# Fitting a helical minibinder to a DC-UbP/UBTD2 N-terminal domain

The site on this target, a DC-UbP/UBTD2 N-terminal domain-containing protein from Rhynchospora, posed a problem of mixed chemistry. Its largely helical surface placed alanines and larger aliphatic residues beside serines and charged groups, so a binder had to cover nonpolar patches while leaving polar neighbours with water or a partner.

Target sequence: MGCAGSTPSGAEETPKKLRKPKPWKHTEAITVEQLRQMRDEFWDTSPHYGGRKEIWDALKAATEADLSLAQAIIDSAGIIVSNPDLSLCYDALGNKYELPKFVLSEPTNLIRDS

Starting minibinder, 65 residues in two helices: NHHHHEEEEEIREYIRFLIRLLPNLIKYAAENIDDPEERMRMIMRAIEALLQMLIEFLRRKAQQQ

Co-folded model of the target and the binder:
Amino acid sequence: MGCAGSTPSGAEETPKKLRKPKPWKHTEAITVEQLRQMRDEFWDTSPHYGGRKEIWDALKAATEADLSLAQAIIDSAGIIVSNPDLSLCYDALGNKYELPKFVLSEPTNLIRDS
Amino acid sequence: NHHHHEEEEEIREYIRFLIRLLPNLIKYAAENIDDPEERMRMIMRAIEALLQMLIEFLRRKAQQQ
């Protein structure tokens, strides 16, 4: 005879829950300053090719925040997340926002003595 | 000049976005964080992030003039 216990169902999490990006290694080690310059160039140029400036800025704020604040920003801004690491998102108008690894996280071979 | 009208509308849309974002963040914190101190810390960090967005946006617009 098995146990007769039943457990109430738990709430299912939505597919929008963010997670940390997987670790990645750049093809060559780069310095903190080089990474900063790559990121600045990305954020400065991407809005010229599409999307809305306020959504780009909200995404930047999310990538710079810890996970809990990032989740709050994304949900509050109405950003539609296709990839939980924020690499692919949309706004309510259907504009696409693709974020490369180097804005999402630091590479494992980052040189910190810049 | 009618071209200035488009820029003014862009500025208004950006500011309206930020104004709507803050109460949504407060609602998010109230609905998802039970600990009052953790909730307040989230709200304070969110406000800091929004202020940085606004300051940088206004700085860029001032330099375009």

All structures and binding outcomes described here were predicted by computation, and none was measured. Each step edited the best design so far, called the template. Residues belong to the binder unless identified as the target's.

## 1. Phe17Leu + Ala46Gly

With Phe17Leu + Ala46Gly, predicted binding fell far below the template's. Phe17, in helix 1, had rested against target Glu54, Ile55, Ala58 and Ala77, while Ala46, in helix 2, grazed target Leu69. The variant could not be placed reliably. Leucine may have covered too little surface, or glycine may have loosened its helix.

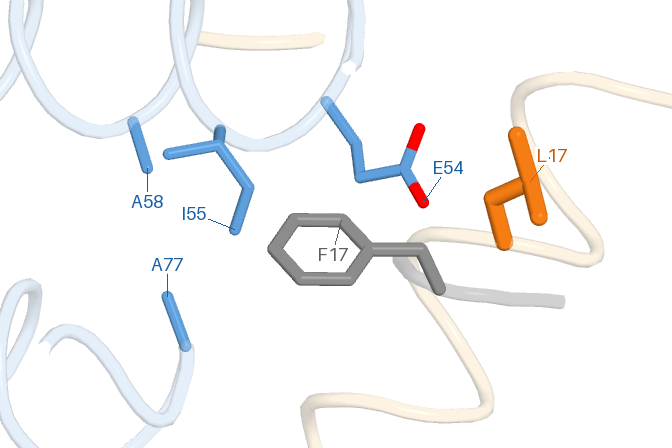
Phe17Leu beside target Glu54, Ile55, Ala58 and Ala77, with the old side chain gray, the new one orange and target residues blue. Throughout, dashed lines are the polar contacts of just the one model drawn; a bond that most other predictions lack is treated as absent in the text.

## 2. Tyr14Lys + Tyr28Arg

When Tyr14Lys + Tyr28Arg was introduced, modelled binding declined sharply. In helix 1, Tyr14 had contacted target Lys53, Glu54 and Asp57, hydrogen bonding to the last, and Tyr28 had covered target Gln71, Ala72 and Asp75. No dependable complex emerged, suggesting that positive charges could not replace both rings, even near acidic residues.

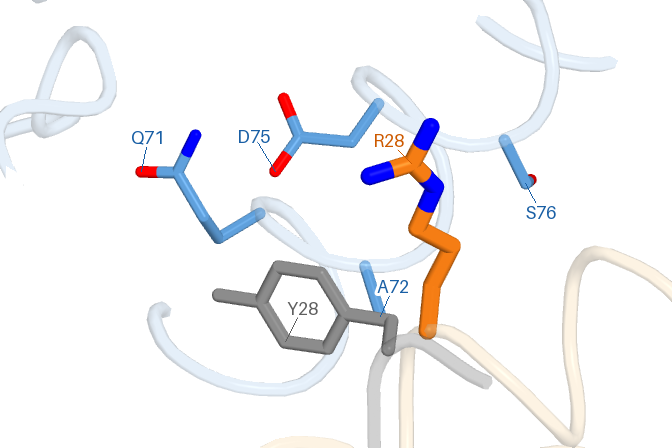
Tyr28Arg beside target Gln71, Ala72, Asp75 and Ser76.

## 3. Phe17Trp + Ala49Val

The binder with Phe17Trp + Ala49Val was predicted to outbind the template and replaced it. Trp17 retained target Glu54 and Ala58 but not Ile55 or Ala77, and Tyr14 left target Lys53. In helix 2, Val49 lightly reached target Ala61, Leu69 and Ile73, where alanine had made no lasting contact. Either enlargement could have buried more nonpolar surface.

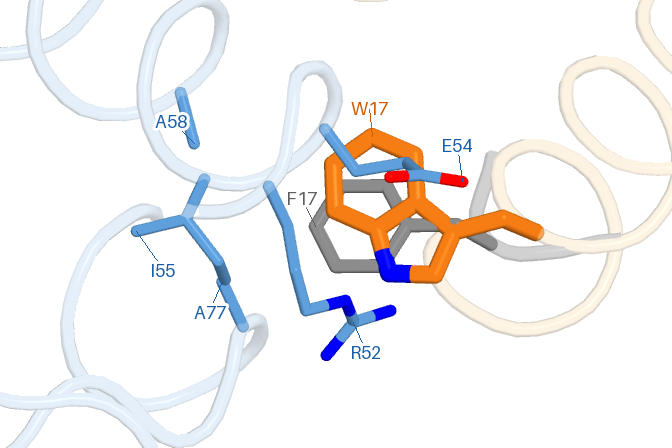
Phe17Trp beside target Arg52, Glu54, Ile55, Ala58 and Ala77.

## 4. Glu10Tyr + Arg45Leu

The Glu10Tyr + Arg45Leu variant was expected to associate less readily than the template. Arg45, in helix 2, had formed a salt bridge with target Asp66 and leaned on target Leu69; leucine only brushed the latter. Position 10, previously free, just reached target Lys53. Tyr14 regained that lysine, while Met53 lost target Ala58. The missing salt bridge was a plausible cause.

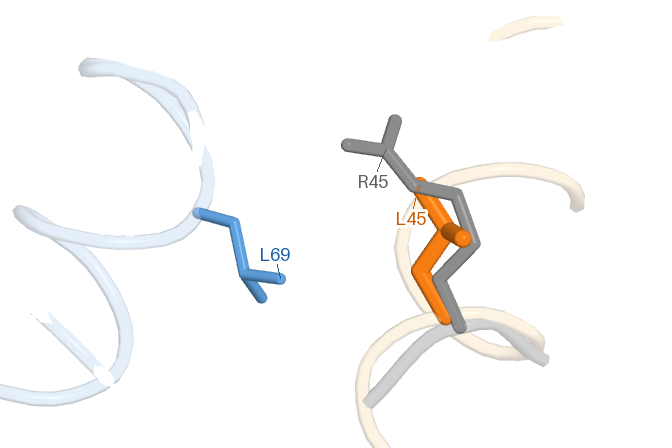
Arg45Leu beside target Leu69, with the old binder superimposed on the new pose.

## 5. Leu21Ser + Phe57Asp

The binder bearing Leu21Ser + Phe57Asp greatly underperformed the template in prediction. Leu21, in helix 1, had covered target Ser76 and Ala77, and Phe57, in helix 2, had skimmed target Lys53. With both made small and polar, no convincing bound arrangement remained, perhaps for want of hydrophobic surface.

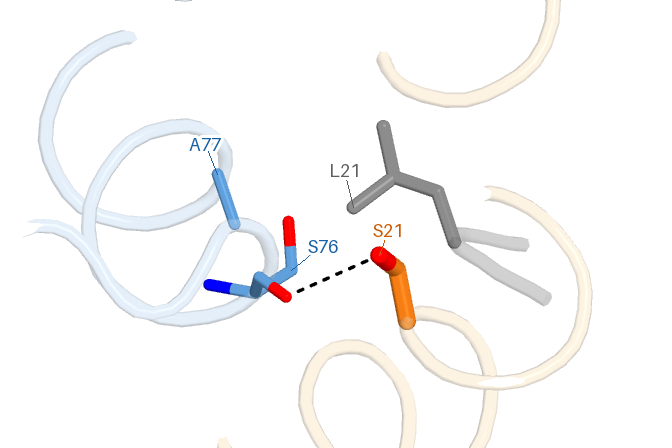
Leu21Ser beside target Ser76 and Ala77.

## 6. Trp17Arg + Asn24His

Trp17Arg + Asn24His was predicted to make a much looser binder. Trp17 had lain against target Glu54 and Ala58, and Asn24, further along helix 1, had hydrogen bonded with target Ser76. The variant's placement was uncertain. Arginine may have suited the alanine surface poorly, or histidine may have disturbed the hydrogen bonding.

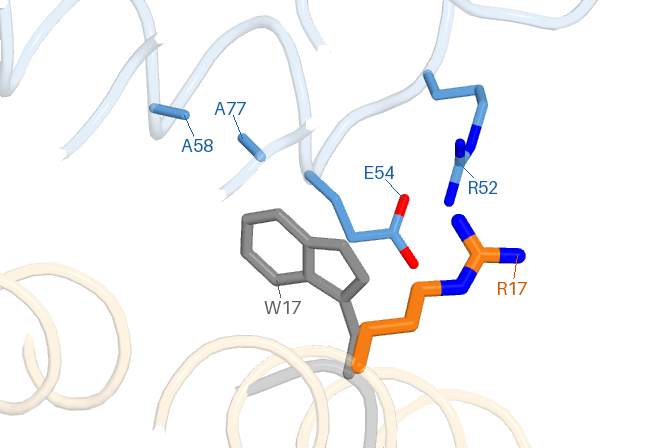
Trp17Arg superimposed on the earlier pose, beside target Arg52, Glu54, Ala58 and Ala77.

## 7. Glu7Ile + Met42Leu

With Glu7Ile + Met42Leu, the design ranked above the template in predicted binding and succeeded it. Position 7 stayed off the target. Position 42, in helix 2, shifted from target Ser68 and Leu69 to target Leu69 and Ala72, a nonpolar pair that plausibly suited leucine. The gain came although Asn24 lost its backbone hydrogen bond to target Ser76 and Leu25 its packing against target Ala72 and Ser76.

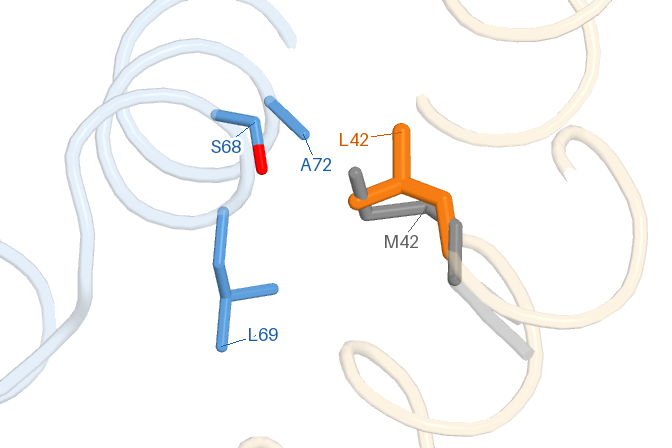
Met42Leu beside target Ser68, Leu69 and Ala72.

## 8. Asp35Ser + Gln63Ala

When Asp35Ser + Gln63Ala was introduced, computed binding held steady, and the template stayed. Neither position 35, in the loop, nor position 63, late in helix 2, engaged the target before or after.

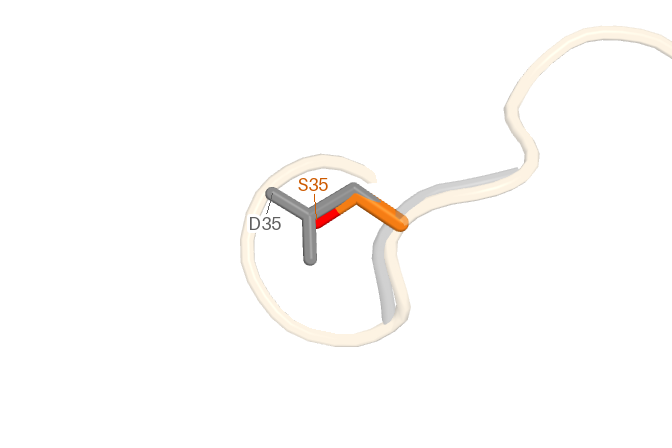
Asp35Ser, with no target residue near enough to draw.

## 9. Leu25Ile + Arg41Glu

The binder with Leu25Ile + Arg41Glu matched the template in prediction and was not retained. Ile25, in helix 1, preserved the backbone hydrogen bond to target Ser76 and added packing there, while position 41 remained out of contact. Asn24 recovered its backbone bond to target Ser76, but Met53 lost target Ala58, possibly an even exchange.

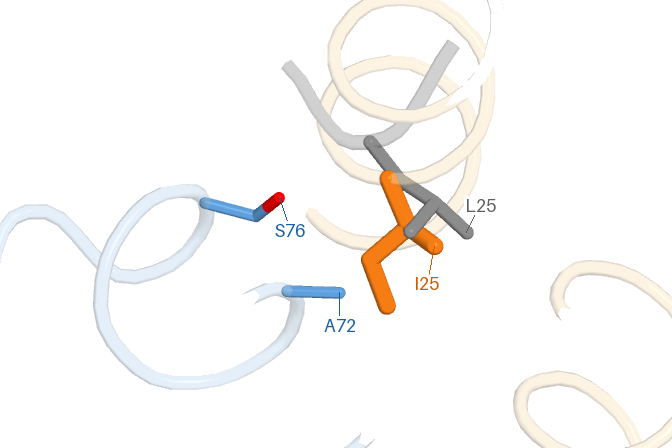
Leu25Ile beside target Ala72 and Ser76.

## 10. Leu42Tyr + Val49Ile

The Leu42Tyr + Val49Ile variant was expected to associate far less readily. Tyr42 exchanged target Ala72 for Ser68, hydrogen bonding to its backbone. Ile49 pressed against target Leu69 and Ile73, and Leu25 gained target Ala72 and Ile73. However, Asn24 and Leu25 lost hydrogen bonds to target Ser76, and Arg45 its salt bridge. Added bulk may have displaced these polar pairings.

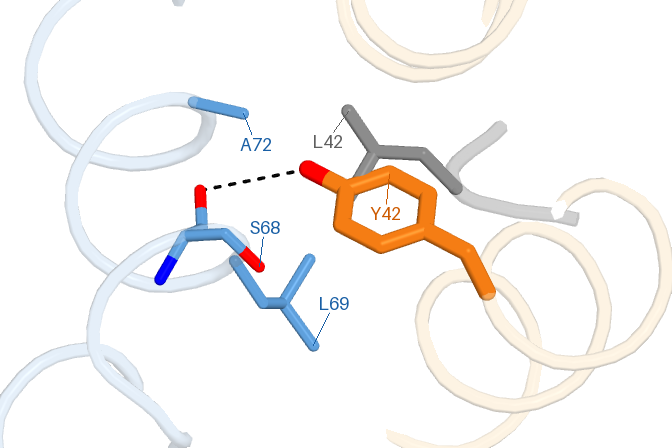
Leu42Tyr beside target Ser68, Leu69 and Ala72.

## 11. Ala46Met + Val49Ile

The binder bearing Ala46Met + Val49Ile fell far short of the template in modelled binding. Met46 grazed target Leu69, as alanine had, and also target Ala72. Ile49 settled against target Leu69 but gave up valine's light contacts with target Ala61 and Ile73. Crowding was possible, although these modest changes did not explain so large a decline.

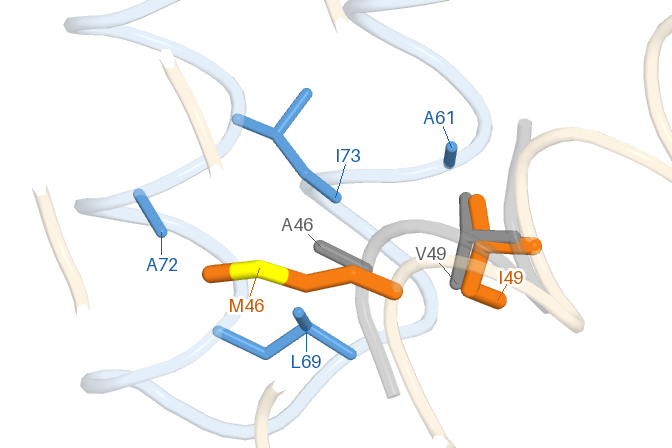
Ala46Met + Val49Ile beside target Ala61, Leu69, Ala72 and Ile73.

## 12. Leu21Pro + Leu25Met

Leu21Pro + Leu25Met was predicted to loosen binding greatly. Leu21 had covered target Ser76 and Ala77, and the Leu25 backbone had bonded to that serine. No reliable complex was obtained. Proline, lacking an amide hydrogen, may have distorted helix 1, although methionine's effect was not separated.

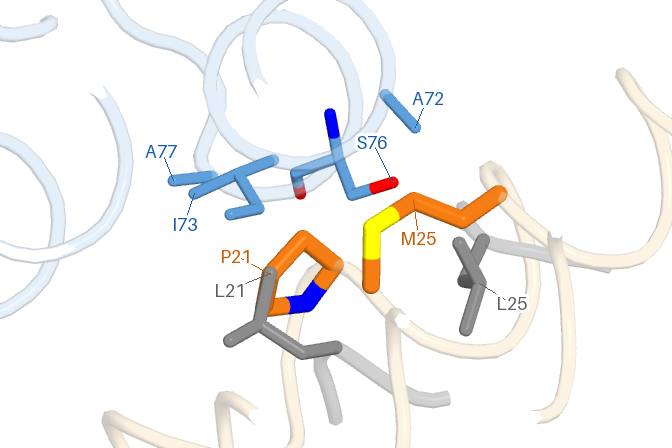
Leu21Pro + Leu25Met superimposed on the earlier pose, beside target Ala72, Ile73, Ser76 and Ala77.

## 13. His2Asn + His4Asp

With His2Asn + His4Asp, the design ranked alongside the template in predicted binding and was set aside. Both positions, at the start of helix 1, lacked lasting target contacts in either design.

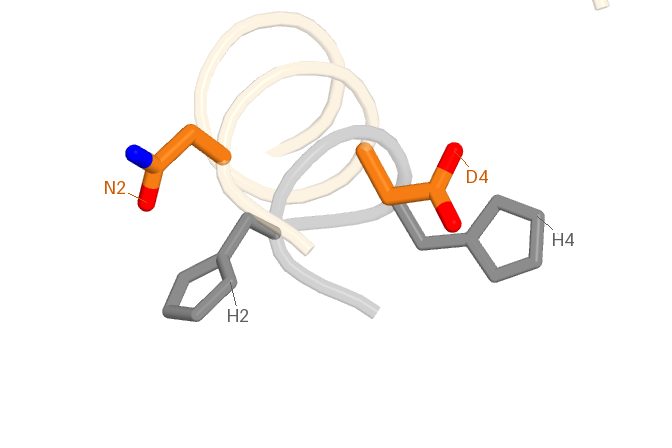
His2Asn + His4Asp, with the old binder superimposed on the new pose and no target residue nearby.

## 14. Leu25His + Arg45Asn

When Leu25His + Arg45Asn was introduced, computed binding declined steeply. Leu25 had bonded through its backbone to target Ser76, and Arg45 had engaged target Asp66 and Leu69. The variant had no well-defined placement. Neutral asparagine could not form the salt bridge, and histidine may have been too polar for its surroundings.

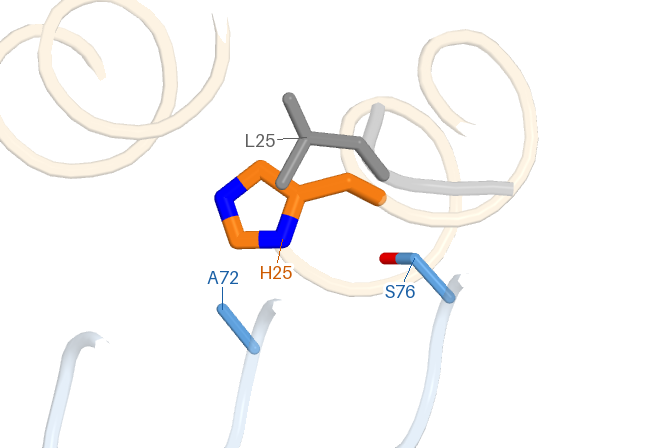
Leu25His superimposed on the earlier pose, beside target Ala72 and Ser76.

## 15. Pro23Glu + Arg41Glu

The binder with Pro23Glu + Arg41Glu was predicted to outbind the template and was carried forward. Neither position contacted the target before or after. Nevertheless, Asn24 regained its backbone bond to target Ser76 and Leu25 its packing against target Ala72 and Ser76, while Met53 lost target Ala58. Removing proline may have regularised helix 1. Arg41Glu had accompanied no gain in step 9, but neither edit was tested alone.

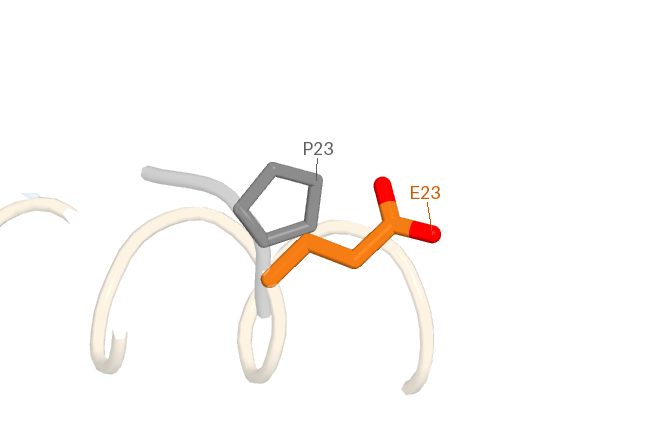
Pro23Glu, with no target residue near enough to draw.

## 16. Leu25Phe + Arg45Lys

The Leu25Phe + Arg45Lys variant was expected to associate about as readily as the template, which was kept. Phe25 added target Ile73 to leucine's contacts, and Lys45 preserved both the salt bridge and contact with target Leu69. Met53 regained target Ala58, while Asn24 lost its backbone bond. Conserving hydrophobicity and charge apparently sufficed.

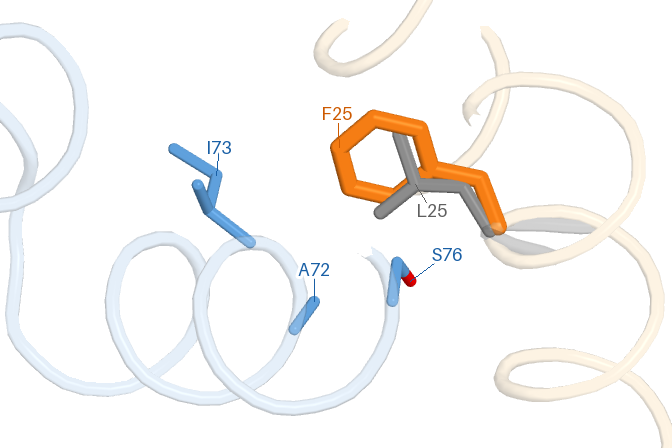
Leu25Phe beside target Ala72, Ile73 and Ser76.

## 17. Tyr28Ile + Met53Gln

The binder bearing Tyr28Ile + Met53Gln performed far below the template in prediction. Ile28 met target Asp75 and Ser76 but left target Gln71 and Ala72, which tyrosine had covered. Gln53, in helix 2, stayed against target Asp57 and added a hydrogen bond to its backbone. At target Ser76, Asn24 lost its backbone bond and Leu25 its packing. The new bond seemingly could not offset these losses.

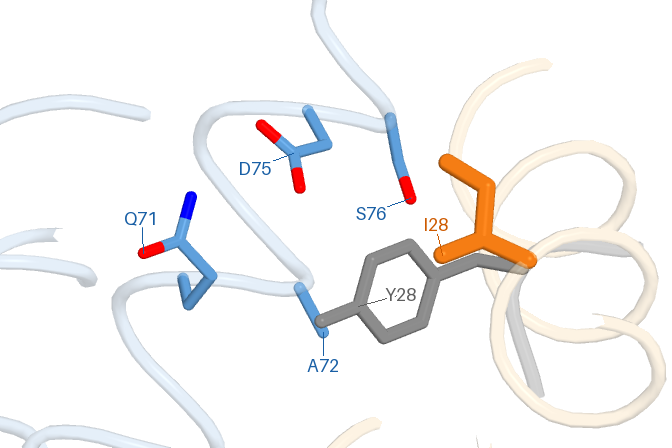
Tyr28Ile beside target Gln71, Ala72, Asp75 and Ser76.

## 18. Glu8Leu + Asn32His

Glu8Leu + Asn32His made predicted binding neither tighter nor looser, and was not adopted. Both helix 1 positions remained outside the interface.

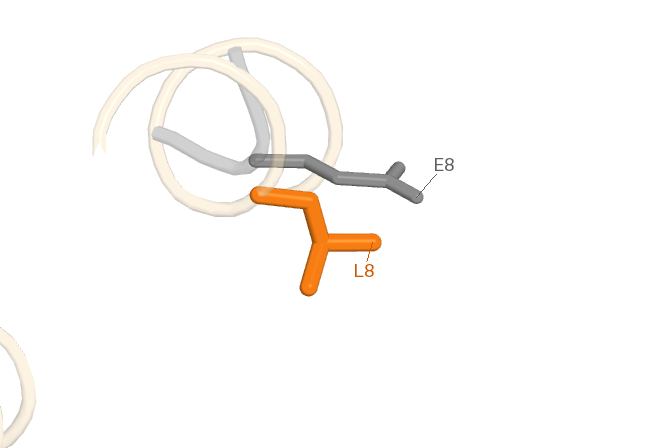
Glu8Leu, with no target residue near enough to draw.

## The resulting design and the preferences of the site

The best design combined Glu7Ile + Phe17Trp + Pro23Glu + Arg41Glu + Met42Leu + Ala49Val, and its predicted binding was far better than that of the starting design, with a confidently modelled interface.

Final sequence: NHHHHEIEEEIREYIRWLIRLLENLIKYAAENIDDPEERMELIMRAIEVLLQMLIEFLRRKAQQQ

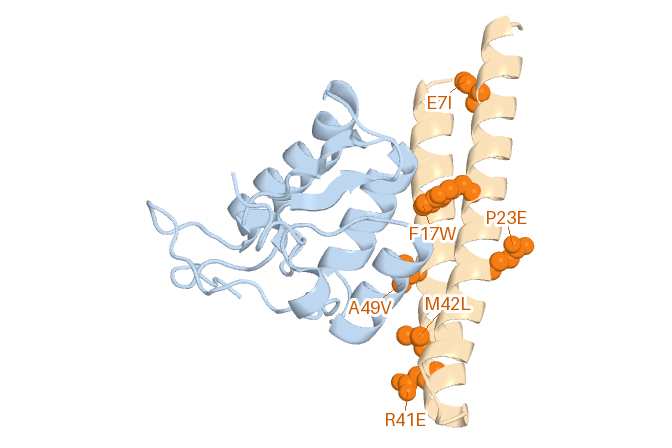
The final complex, with the target pale blue, the binder pale orange and side chains differing from the start as orange spheres.

Because edits came in pairs, preferences at single positions remained inferences. Along helix 1, the predictions favored aromatic residues: Tyr14 at target Glu54 and Asp57, Trp17 over target Glu54 and Ala58, and Tyr28 across target Gln71, Ala72 and Asp75. Around target Ser76, they favored nonpolar Leu21, hydrogen-bonding Asn24 and a hydrophobic residue at 25, where leucine, isoleucine and phenylalanine all appeared acceptable.

Along helix 2, they favored modest nonpolar side chains near target Leu69, namely Leu42, Ala46 and Val49, with arginine or lysine at 45 to pair with target Asp66. Met53 and the salt-bridging Arg60, which was never varied, met target Asp57. The changes to avoid, on this evidence, were proline within helix 1, polar or charged replacements for the hydrophobic contacts, loss of positive charge at 45, and further bulk at 42, 46 and 49.